The surface the binder covers is a patch where two stretches of helix meet the loops beside them. It mixes acidic and basic side chains with a few greasy ones, and a glycine leaves part of the helix surface bare. The target is an AsnC-family transcriptional regulator from Roseobacteraceae, and the sequence shown may be just one domain of it.

Target sequence: MSTPVFIQLRCKPGTTYKVAEEIIQREIHSELYSTSGEYDLLMKLYIPEGEDIGKFVNGHLLDIPNIDRSLTTLTFKAF

The binder is a nanobody, a single antibody domain that reaches its target mainly through three loops, CDR1, CDR2 and CDR3. Structures and rankings here are all computed; no experiment stands behind them.

Starting binder sequence: QVQLVESGGGLVQPGRSLRLSCAASGYTVSKRYNAWYRQAPGKQRELVASIYRNGSTYYADSVKGRFTISRDNGKNTVYLQMNSLKPEDTAVYYCNVGIDEYWGQGTQVTVSS

This is the structural model for those sequences.
Amino acid sequence: MSTPVFIQLRCKPGTTYKVAEEIIQREIHSELYSTSGEYDLLMKLYIPEGEDIGKFVNGHLLDIPNIDRSLTTLTFKAF
Amino acid sequence: QVQLVESGGGLVQPGRSLRLSCAASGYTVSKRYNAWYRQAPGKQRELVASIYRNGSTYYADSVKGRFTISRDNGKNTVYLQMNSLKPEDTAVYYCNVGIDEYWGQGTQVTVSS
């Protein structure tokens, strides 16, 4: 049961590409975009089956510097 | 090319212990997602234990308190210490390094009297 999780990130001013580079190095995302609006990055990732989503995300992303806010959106079905 | 070699499986009596090893080459295990999965005959593969980039861990309820995942960055090796083994733990155990990227061939663990 592997549907994607989306994470939107608001970065400190001028740091968006630095944050993106850190995510790329960690190799946990399937897609990563810069975005307009309230958030600066949109990340798509697949949580391995059986994992605790919160622990997985924190274990891989919590220590990334320059993130002011994050919003995680779970998905249930792709059409 | 990345290679993962699992070892440490075998036949043991209930209540005993085994330590599985997953030696990696061509891929660094430190600061990465590492996990052990198992598959019993006729069942789907299931997550047993994982260790995250920051060193925190997660365990399936069926093994919590009995199994411990760890890694030795100097040896580029991930371990699964399995204590108080039960017949229900009988399965092929697979090492996974990186999210869905690299898998070992598996090592058989059989727990029976």
């Amino acid at each position: 049961m592997s549907t994607p999780v989306f994470i939107q990130l608001r970065c400190k001013p001028g740091t968006t590409y630095k944050v993106a580079e850190e995510i790329i190095q960690r190799e946990i995302h399937s897609e990563l975009y810069s975005t307009s609006g309230e958030y600066d990055l949109l990340m798509k990732l697949y949580i391995p089956e059986g994992e605790d989503i919160g622990k997985f995300v924190n274990g891989h992303l919590l220590d990334i510097p320059n993130i002011d806010r994050s919003l995680t959106t779970l998905t249930f079905k792709a059409f | 090319q990345v290679q993962l070699v699992e070892s440490g499986g075998g036949l043991v009596q209930p209540g005993r212990s085994l330590r599985l090893s997953c030696a990696a080459s061509g891929y660094t295990v430190s600061k990465r997602y590492n996990a052990w999965y198992r598959q019993a005959p006729g069942k789907q593969r299931e997550l047993v234990a994982s260790i995250y980039r920051n060193g925190s861990t997660y365990y399936a309820d069926s093994v919590k308190g009995r199994f411990t995942i760890s890694r030795d960055n100097g040896k580029n090796t991930v371990y699964l210490q399995m204590n108080s083994l039960k017949p229900e733990d009988t399965a092929v155990y697979y090492c996974n390094v990186g999210i869905d990227e690299y898998w070992g061939q598996g090592t058989q663990v059989t727990v029976s009297s």

Residues are numbered sequentially along each chain. In the starting model, CDR1 supplies Arg32, in a salt bridge with target Glu27, and Tyr33, which stacks against target Pro48, Glu51 and Phe56 and hydrogen-bonds to Glu51. CDR2 brings Ser50, Tyr52, Arg53, Asn54 and Tyr58, spread over the acidic loop and the helix that holds Gly59 and His60. CDR3 places Ile99 against target Ile28, Pro48 and Phe56. What happens when single residues change?

Q: Asn54 sits in CDR2. What does a longer side chain with the same amide group do there, in the swap N54Q?

A: It ranks far worse than the starting design, which stays the best design so far. Asn54 lies against target Gly59, and the two backbones share a hydrogen bond. With Gln54 the model settles on no pose it trusts. Perhaps the extra length is hard to fit so close to the helix.

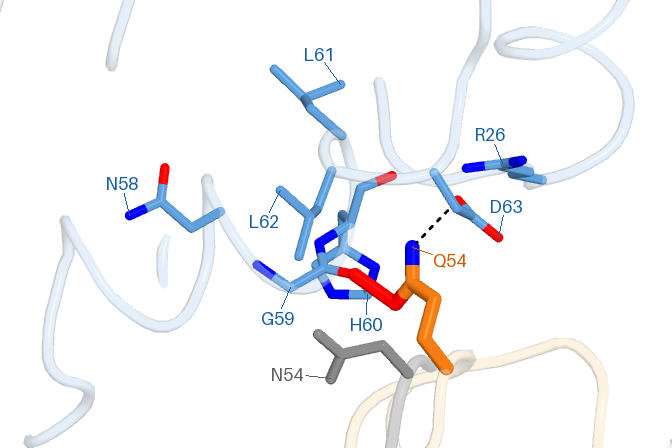
N54Q, with the old side chain in gray, the new one in orange and target residues including Gly59 and His60 in blue. Throughout, dashed lines are the polar contacts of just the one model drawn; a bond that most other predictions lack is treated as absent in the text.

Q: Next, CDR1. What if Tyr33 gives up its aromatic ring for an amide, Y33Q?

A: The calculation strongly disfavors it, and the starting design stays in front. Tyr33 covers target Pro48, Glu51 and Phe56 and hydrogen-bonds to Glu51. Gln33 appears in a different pose, against target Arg26 and Glu27, with its backbone hydrogen-bonded to Glu27. A likely reason is that an amide cannot replace the broad ring.

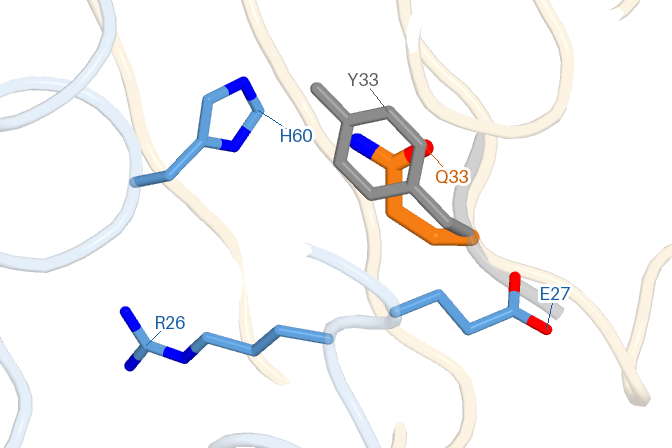
Y33Q, with the old binder laid onto the new pose and target Arg26, Glu27 and His60 drawn.

Q: Ser50, at the start of CDR2, is small and polar. What follows from S50P?

A: This swap ranks far worse, so nothing is carried forward. Ser50 hydrogen-bonds to target Glu51. Proline's side chain has no group that can do so, and the model finds no dependable pose. The lost hydrogen bond may contribute, though proline also stiffens the backbone.

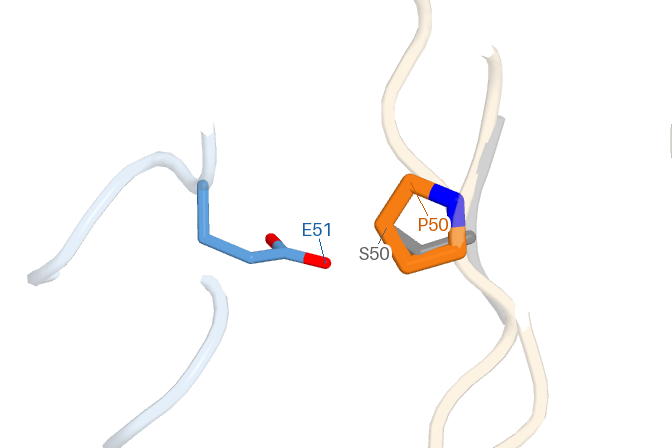
S50P, with the variant laid onto the earlier design's pose and target Glu51 drawn.

Q: Back to position 54, now with a shorter side chain. How does N54S fare?

A: Far worse again, and the best design so far is unchanged. Yet Ser54 keeps both the backbone hydrogen bond with target Gly59 and the contact with that glycine. The one listed loss is elsewhere: the binder's Tyr58 no longer rests on target Glu51. These contacts hardly account for so large a drop.

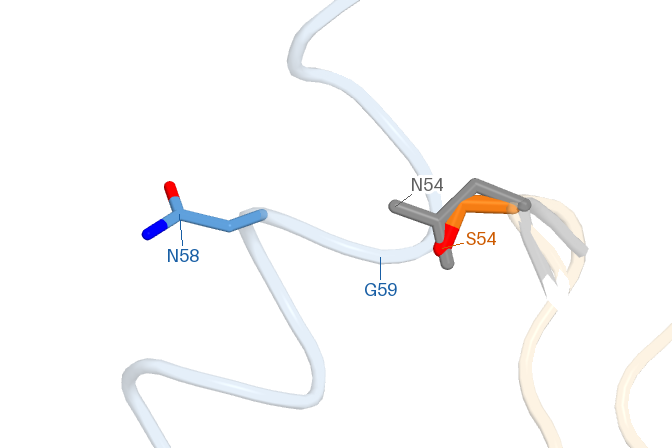
N54S, with target Asn58 and Gly59 drawn beside the old and new side chains.

Q: Tyr27, at the edge of CDR1, has no steady contact with the target. What does Y27R do?

A: It ranks better and becomes the best design so far, so Arg27 is carried forward. The new side chain forms a salt bridge with target Glu27, which happens to share its number. Opposite charges meeting at a formerly idle position is the likely reason. The gain comes even though the binder's Tyr37 loses its hydrogen bond to the backbone of target Glu49.

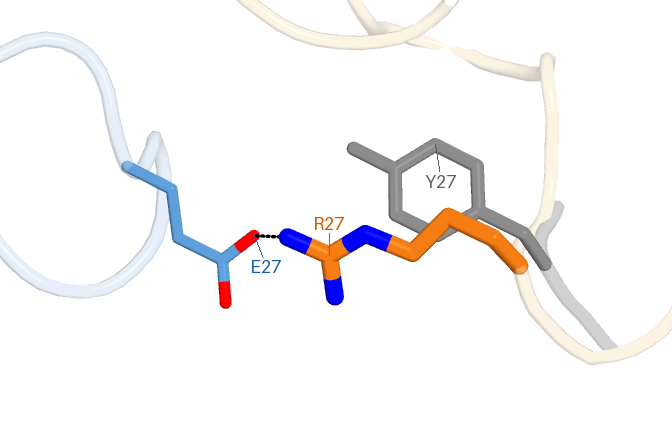
Y27R, with target Glu27 drawn.

Q: With Arg27 in place, what does a long, positively charged side chain do at position 54, as N54K?

A: The calculation puts it far behind, and the Arg27 design remains the best. Asn54's contact and backbone hydrogen bond with target Gly59 have no trusted counterpart, because no reliable pose emerges. Lysine's length and charge may both sit badly here; this step cannot separate them.

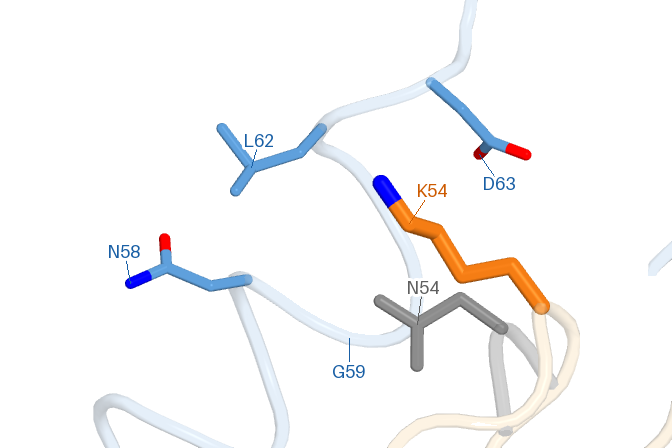
N54K, with target Asn58, Gly59, Leu62 and Asp63 drawn.

Q: Thr57 lies at the margin of CDR2. What does trimming it by one methyl group, T57S, change?

A: Almost nothing: the swap ranks about level with the best design so far, which is kept. Thr57 only grazes target Lys55, and Ser57 has no steady contact at all. A small change at a position that does little would be expected to matter little.

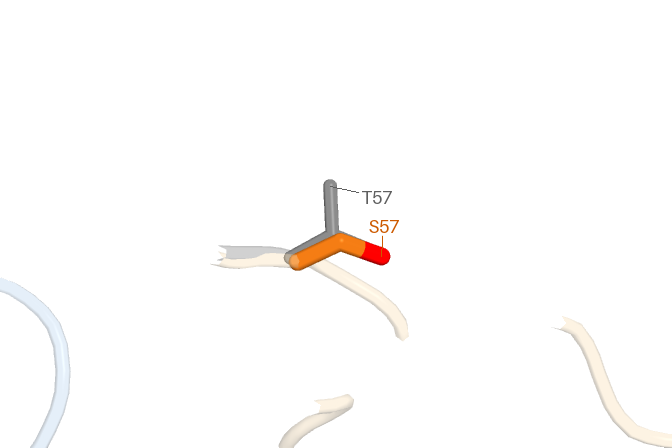
T57S, with the old and new side chains shown and no target residue close enough to draw.

Q: Ile99 is the greasy tip of CDR3. What if it becomes polar, I99N?

A: It ranks far worse and is dropped. Ile99 nestles against target Ile28, Pro48 and Phe56. Asn99 keeps only Pro48, while its side chain hydrogen-bonds to the backbone of target Tyr46. Tyr37 also regains its hydrogen bond to the Glu49 backbone. The likely cost is greasy contact, which these polar gains do not repay.

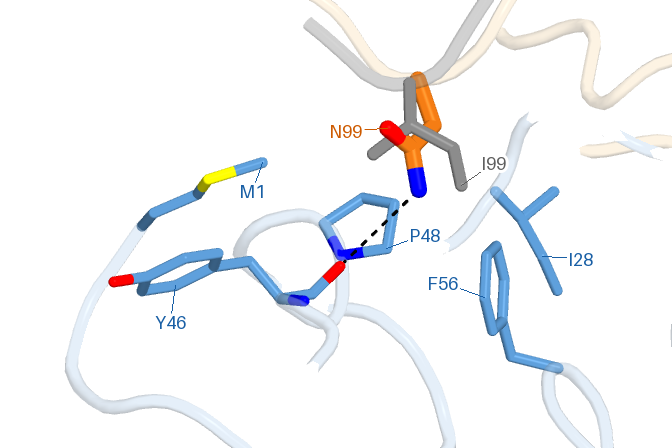
I99N, with target residues including Ile28, Pro48 and Phe56 drawn.

Q: Arg53, in CDR2, touches target Arg26 and His60, and its positive charge lies near that of Arg26. What does the uncharged, greasy R53L do?

A: It is strongly disfavored, and Arg53 stays. Leu53 still touches Arg26 and His60, and the clash of like charges is gone. Removing the charge is evidently not enough by itself; a greasy side chain beside these polar neighbors may be a poor match.

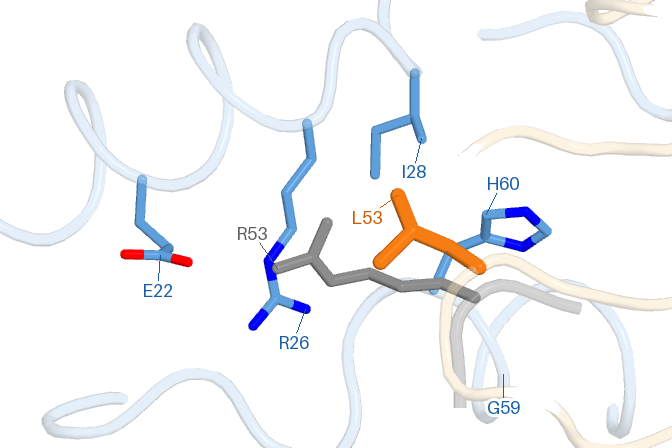
R53L, with target residues including Arg26, Gly59 and His60 drawn.

Q: Tyr33 faces an acidic residue, target Glu51. Would a positive charge serve there, as Y33R?

A: The calculation ranks it far worse, leaving the best design so far in place. Arg33 still covers Pro48, Glu51 and Phe56, and it trades the hydrogen bond to Glu51 for a salt bridge. Around it, Tyr37 and Arg53 gain polar contacts, while Tyr58 shifts from Glu51 to Lys55. On paper that looks adequate, so the loss of the aromatic ring is only a tentative explanation.

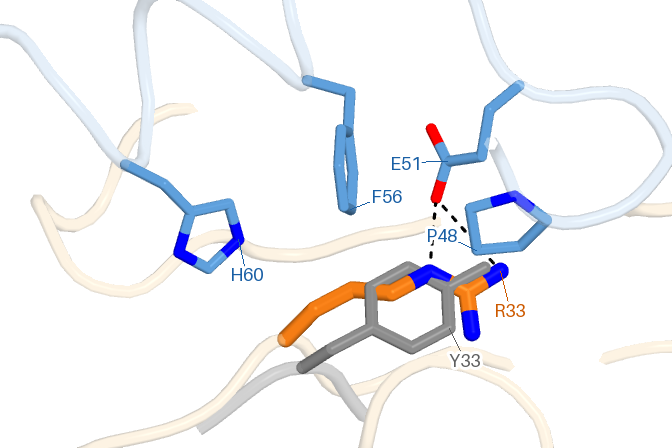
Y33R, with target Pro48, Glu51, Phe56 and His60 drawn.

Q: Then what if the ring stays and only the hydroxyl goes, Y33F?

A: Still far worse, and Tyr33 is retained. Phe33 covers the same three target residues, but the hydrogen bond to Glu51 is gone. Tyr37 and Tyr58 even pick up contacts. This is the cleanest comparison at the position, and it suggests that the hydroxyl matters as well as the ring.

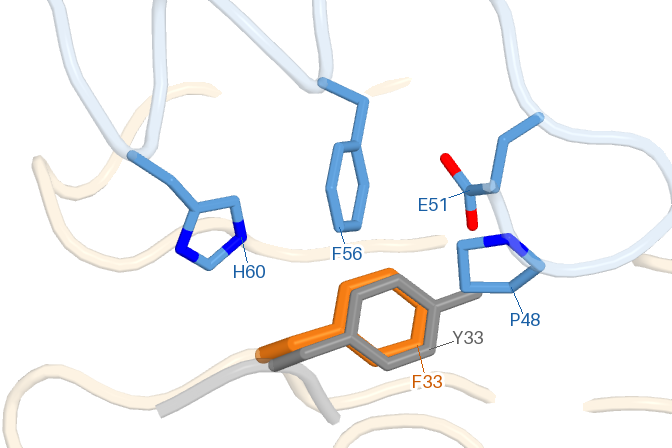
Y33F, with target Pro48, Glu51, Phe56 and His60 drawn.

Q: At position 53, how does one positive side chain compare with another, in R53K?

A: Lysine ranks far worse than arginine, and the best design so far stands. Lys53 keeps the contacts with target Arg26 and His60, stays close to Arg26's like charge, and adds a salt bridge with target Asp63. Nothing in these contacts explains the size of the fall.

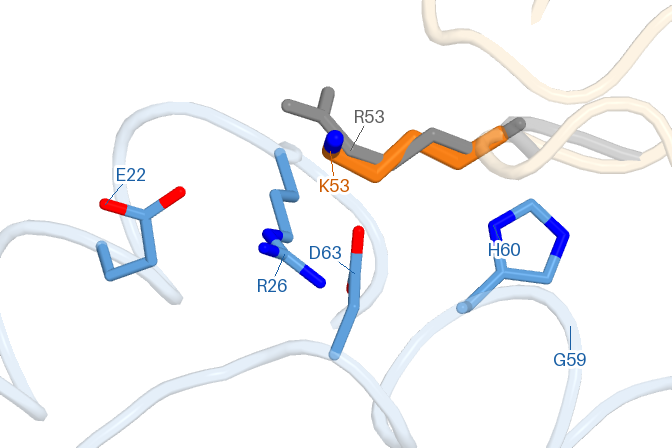
R53K, with target residues including Arg26, His60 and Asp63 drawn.

Q: Methionine is greasy and flexible, with no ring and no hydroxyl. What becomes of Y33M?

A: It falls far behind, and Tyr33 stays once more. The model has no convincing pose for Met33, so the old contacts with Pro48, Glu51 and Phe56 cannot be counted on. Greasiness alone does not seem to stand in for tyrosine here.

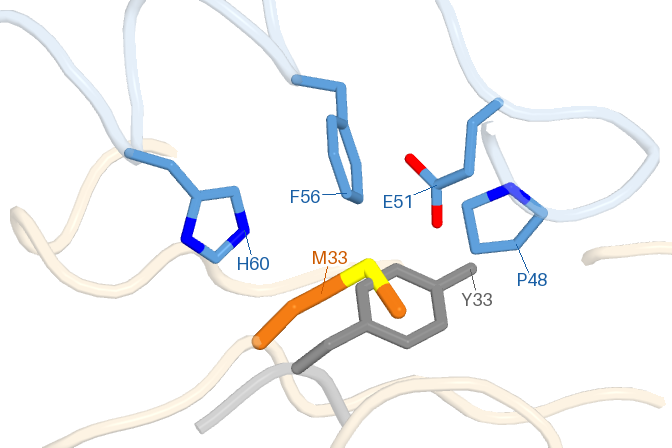
Y33M, with target Pro48, Glu51, Phe56 and His60 drawn.

Q: Position 53 again: what if its charge is reversed to face target Arg26, R53D?

A: The swap is strongly disfavored, and the best design so far is untouched. That is surprising, because Asp53 forms a salt bridge with Arg26, hydrogen-bonds to His60 and shares a backbone hydrogen bond with Gly59. Arg32 and Tyr58 gain hydrogen bonds too, though Lys31 comes near Arg26's like charge. The contacts leave the poor ranking unexplained.

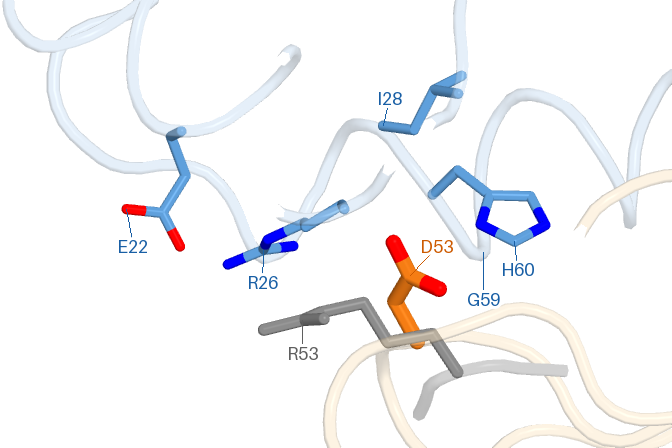
R53D, with target residues including Arg26, Gly59 and His60 drawn.

Q: Ser56, also in CDR2, sits at the fringe near target Gly59. What does a negative charge do there, as S56D?

A: It ranks worse, though not drastically so, and is not kept. Ser56 has only a glancing contact with Gly59, and Asp56 has no steady one. Next door, Thr57 gains a backbone hydrogen bond to target Lys55. So little changes that the contacts offer no firm reason.

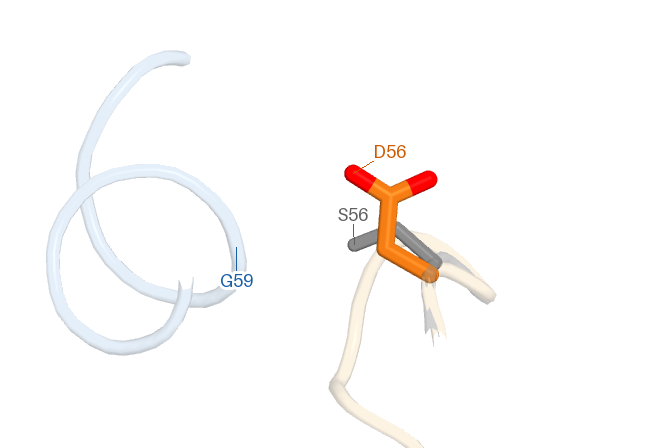
S56D, with target Gly59 drawn.

Q: What about a bulkier, greasy side chain at position 50, S50I?

A: Far worse, so Ser50 remains. Its hydrogen bond to target Glu51 is something isoleucine's side chain cannot make, and again no pose is reliable. Lost polarity and added bulk are both plausible causes.

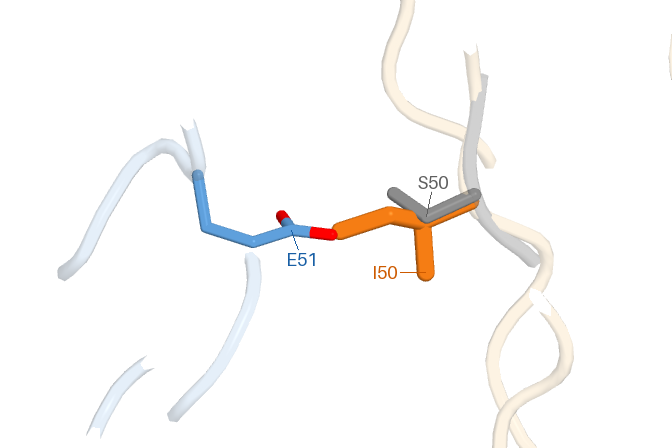
S50I, with the variant laid onto the earlier design's pose and target Glu51 drawn.

Q: Tyr52 lies in the middle of CDR2. What happens when its ring is removed altogether, Y52P?

A: The calculation ranks this far worse, and Tyr52 stays. Its ring spreads over target Glu51, Lys55, Phe56, Gly59 and His60, and it hydrogen-bonds to Glu51. Pro52 yields no trustworthy pose. A small ring without a hydroxyl probably cannot cover so much or replace that hydrogen bond.

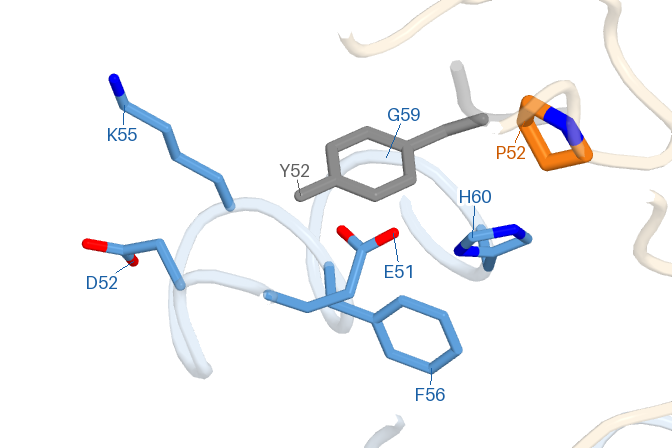
Y52P, with target residues including Glu51, Phe56 and His60 drawn.

Q: One more swap at position 53, this time to a small, uncharged, polar residue: what does R53S do?

A: It ranks better than the Arg27 design and takes its place as the best. Ser53 still touches target Arg26 and His60, without arginine's like charge. It also hydrogen-bonds to His60 through both side chain and backbone, and shares a backbone hydrogen bond with Gly59. Being small, polar and uncharged may be what suits this spot, since leucine, lysine and aspartate each lack part of that combination.

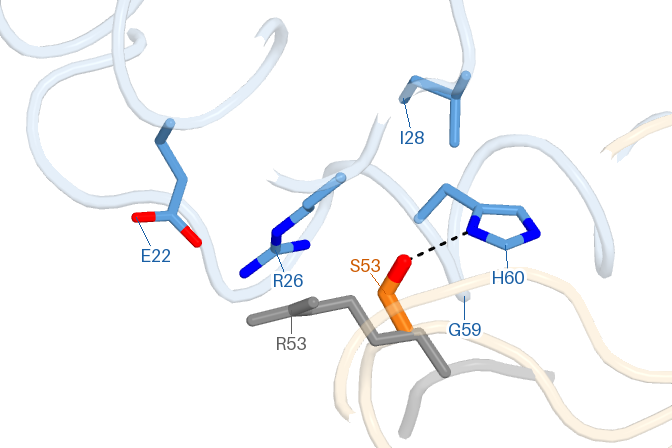
R53S, with target residues including Arg26, Gly59 and His60 drawn.

The overall best design therefore carries two swaps, Y27R/R53S, and the calculation ranks it far better than the start.

Final binder sequence: QVQLVESGGGLVQPGRSLRLSCAASGRTVSKRYNAWYRQAPGKQRELVASIYSNGSTYYADSVKGRFTISRDNGKNTVYLQMNSLKPEDTAVYYCNVGIDEYWGQGTQVTVSS

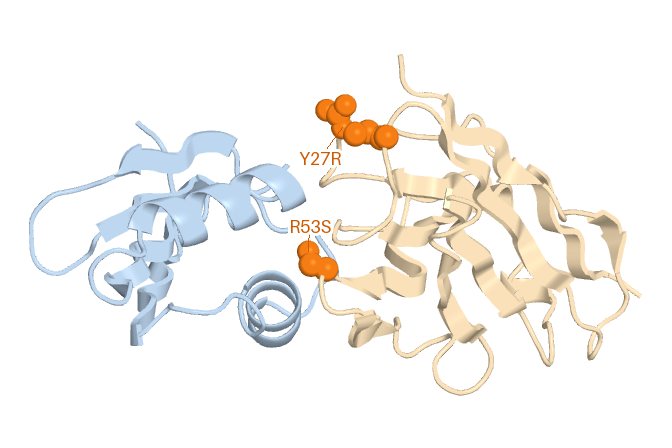
The whole final complex, with the target in pale blue, the binder in pale orange, and the changed side chains at positions 27 and 53 as orange spheres.

What, then, does this target want from a binder? The predictions favor a tyrosine at 33, with both ring and hydroxyl, over target Pro48, Glu51 and Phe56. They favor Tyr52 across Glu51 and the neighboring helix, though only proline was tried against it. Position 50 wants a small, polar serine near Glu51, not proline or isoleucine. Position 54 wants asparagine beside Gly59; shorter, longer and charged replacements all fall far behind, for reasons the contacts only partly show. Position 99 wants a greasy side chain against Ile28, Pro48 and Phe56.

At the edge, a positive charge at 27 suits target Glu27. At 53, near Arg26 and His60, serine is favored over arginine, leucine, lysine and aspartate. Position 57 tolerates a small trim, while a negative charge at 56 is best avoided. Arg32, Leu47 and Tyr58 also touch the target but were never varied, so their importance remains open.

The wider lesson is one of caution: several swaps that keep or even add contacts still rank far worse, so a longer list of contacts is no guarantee of a better predicted binder.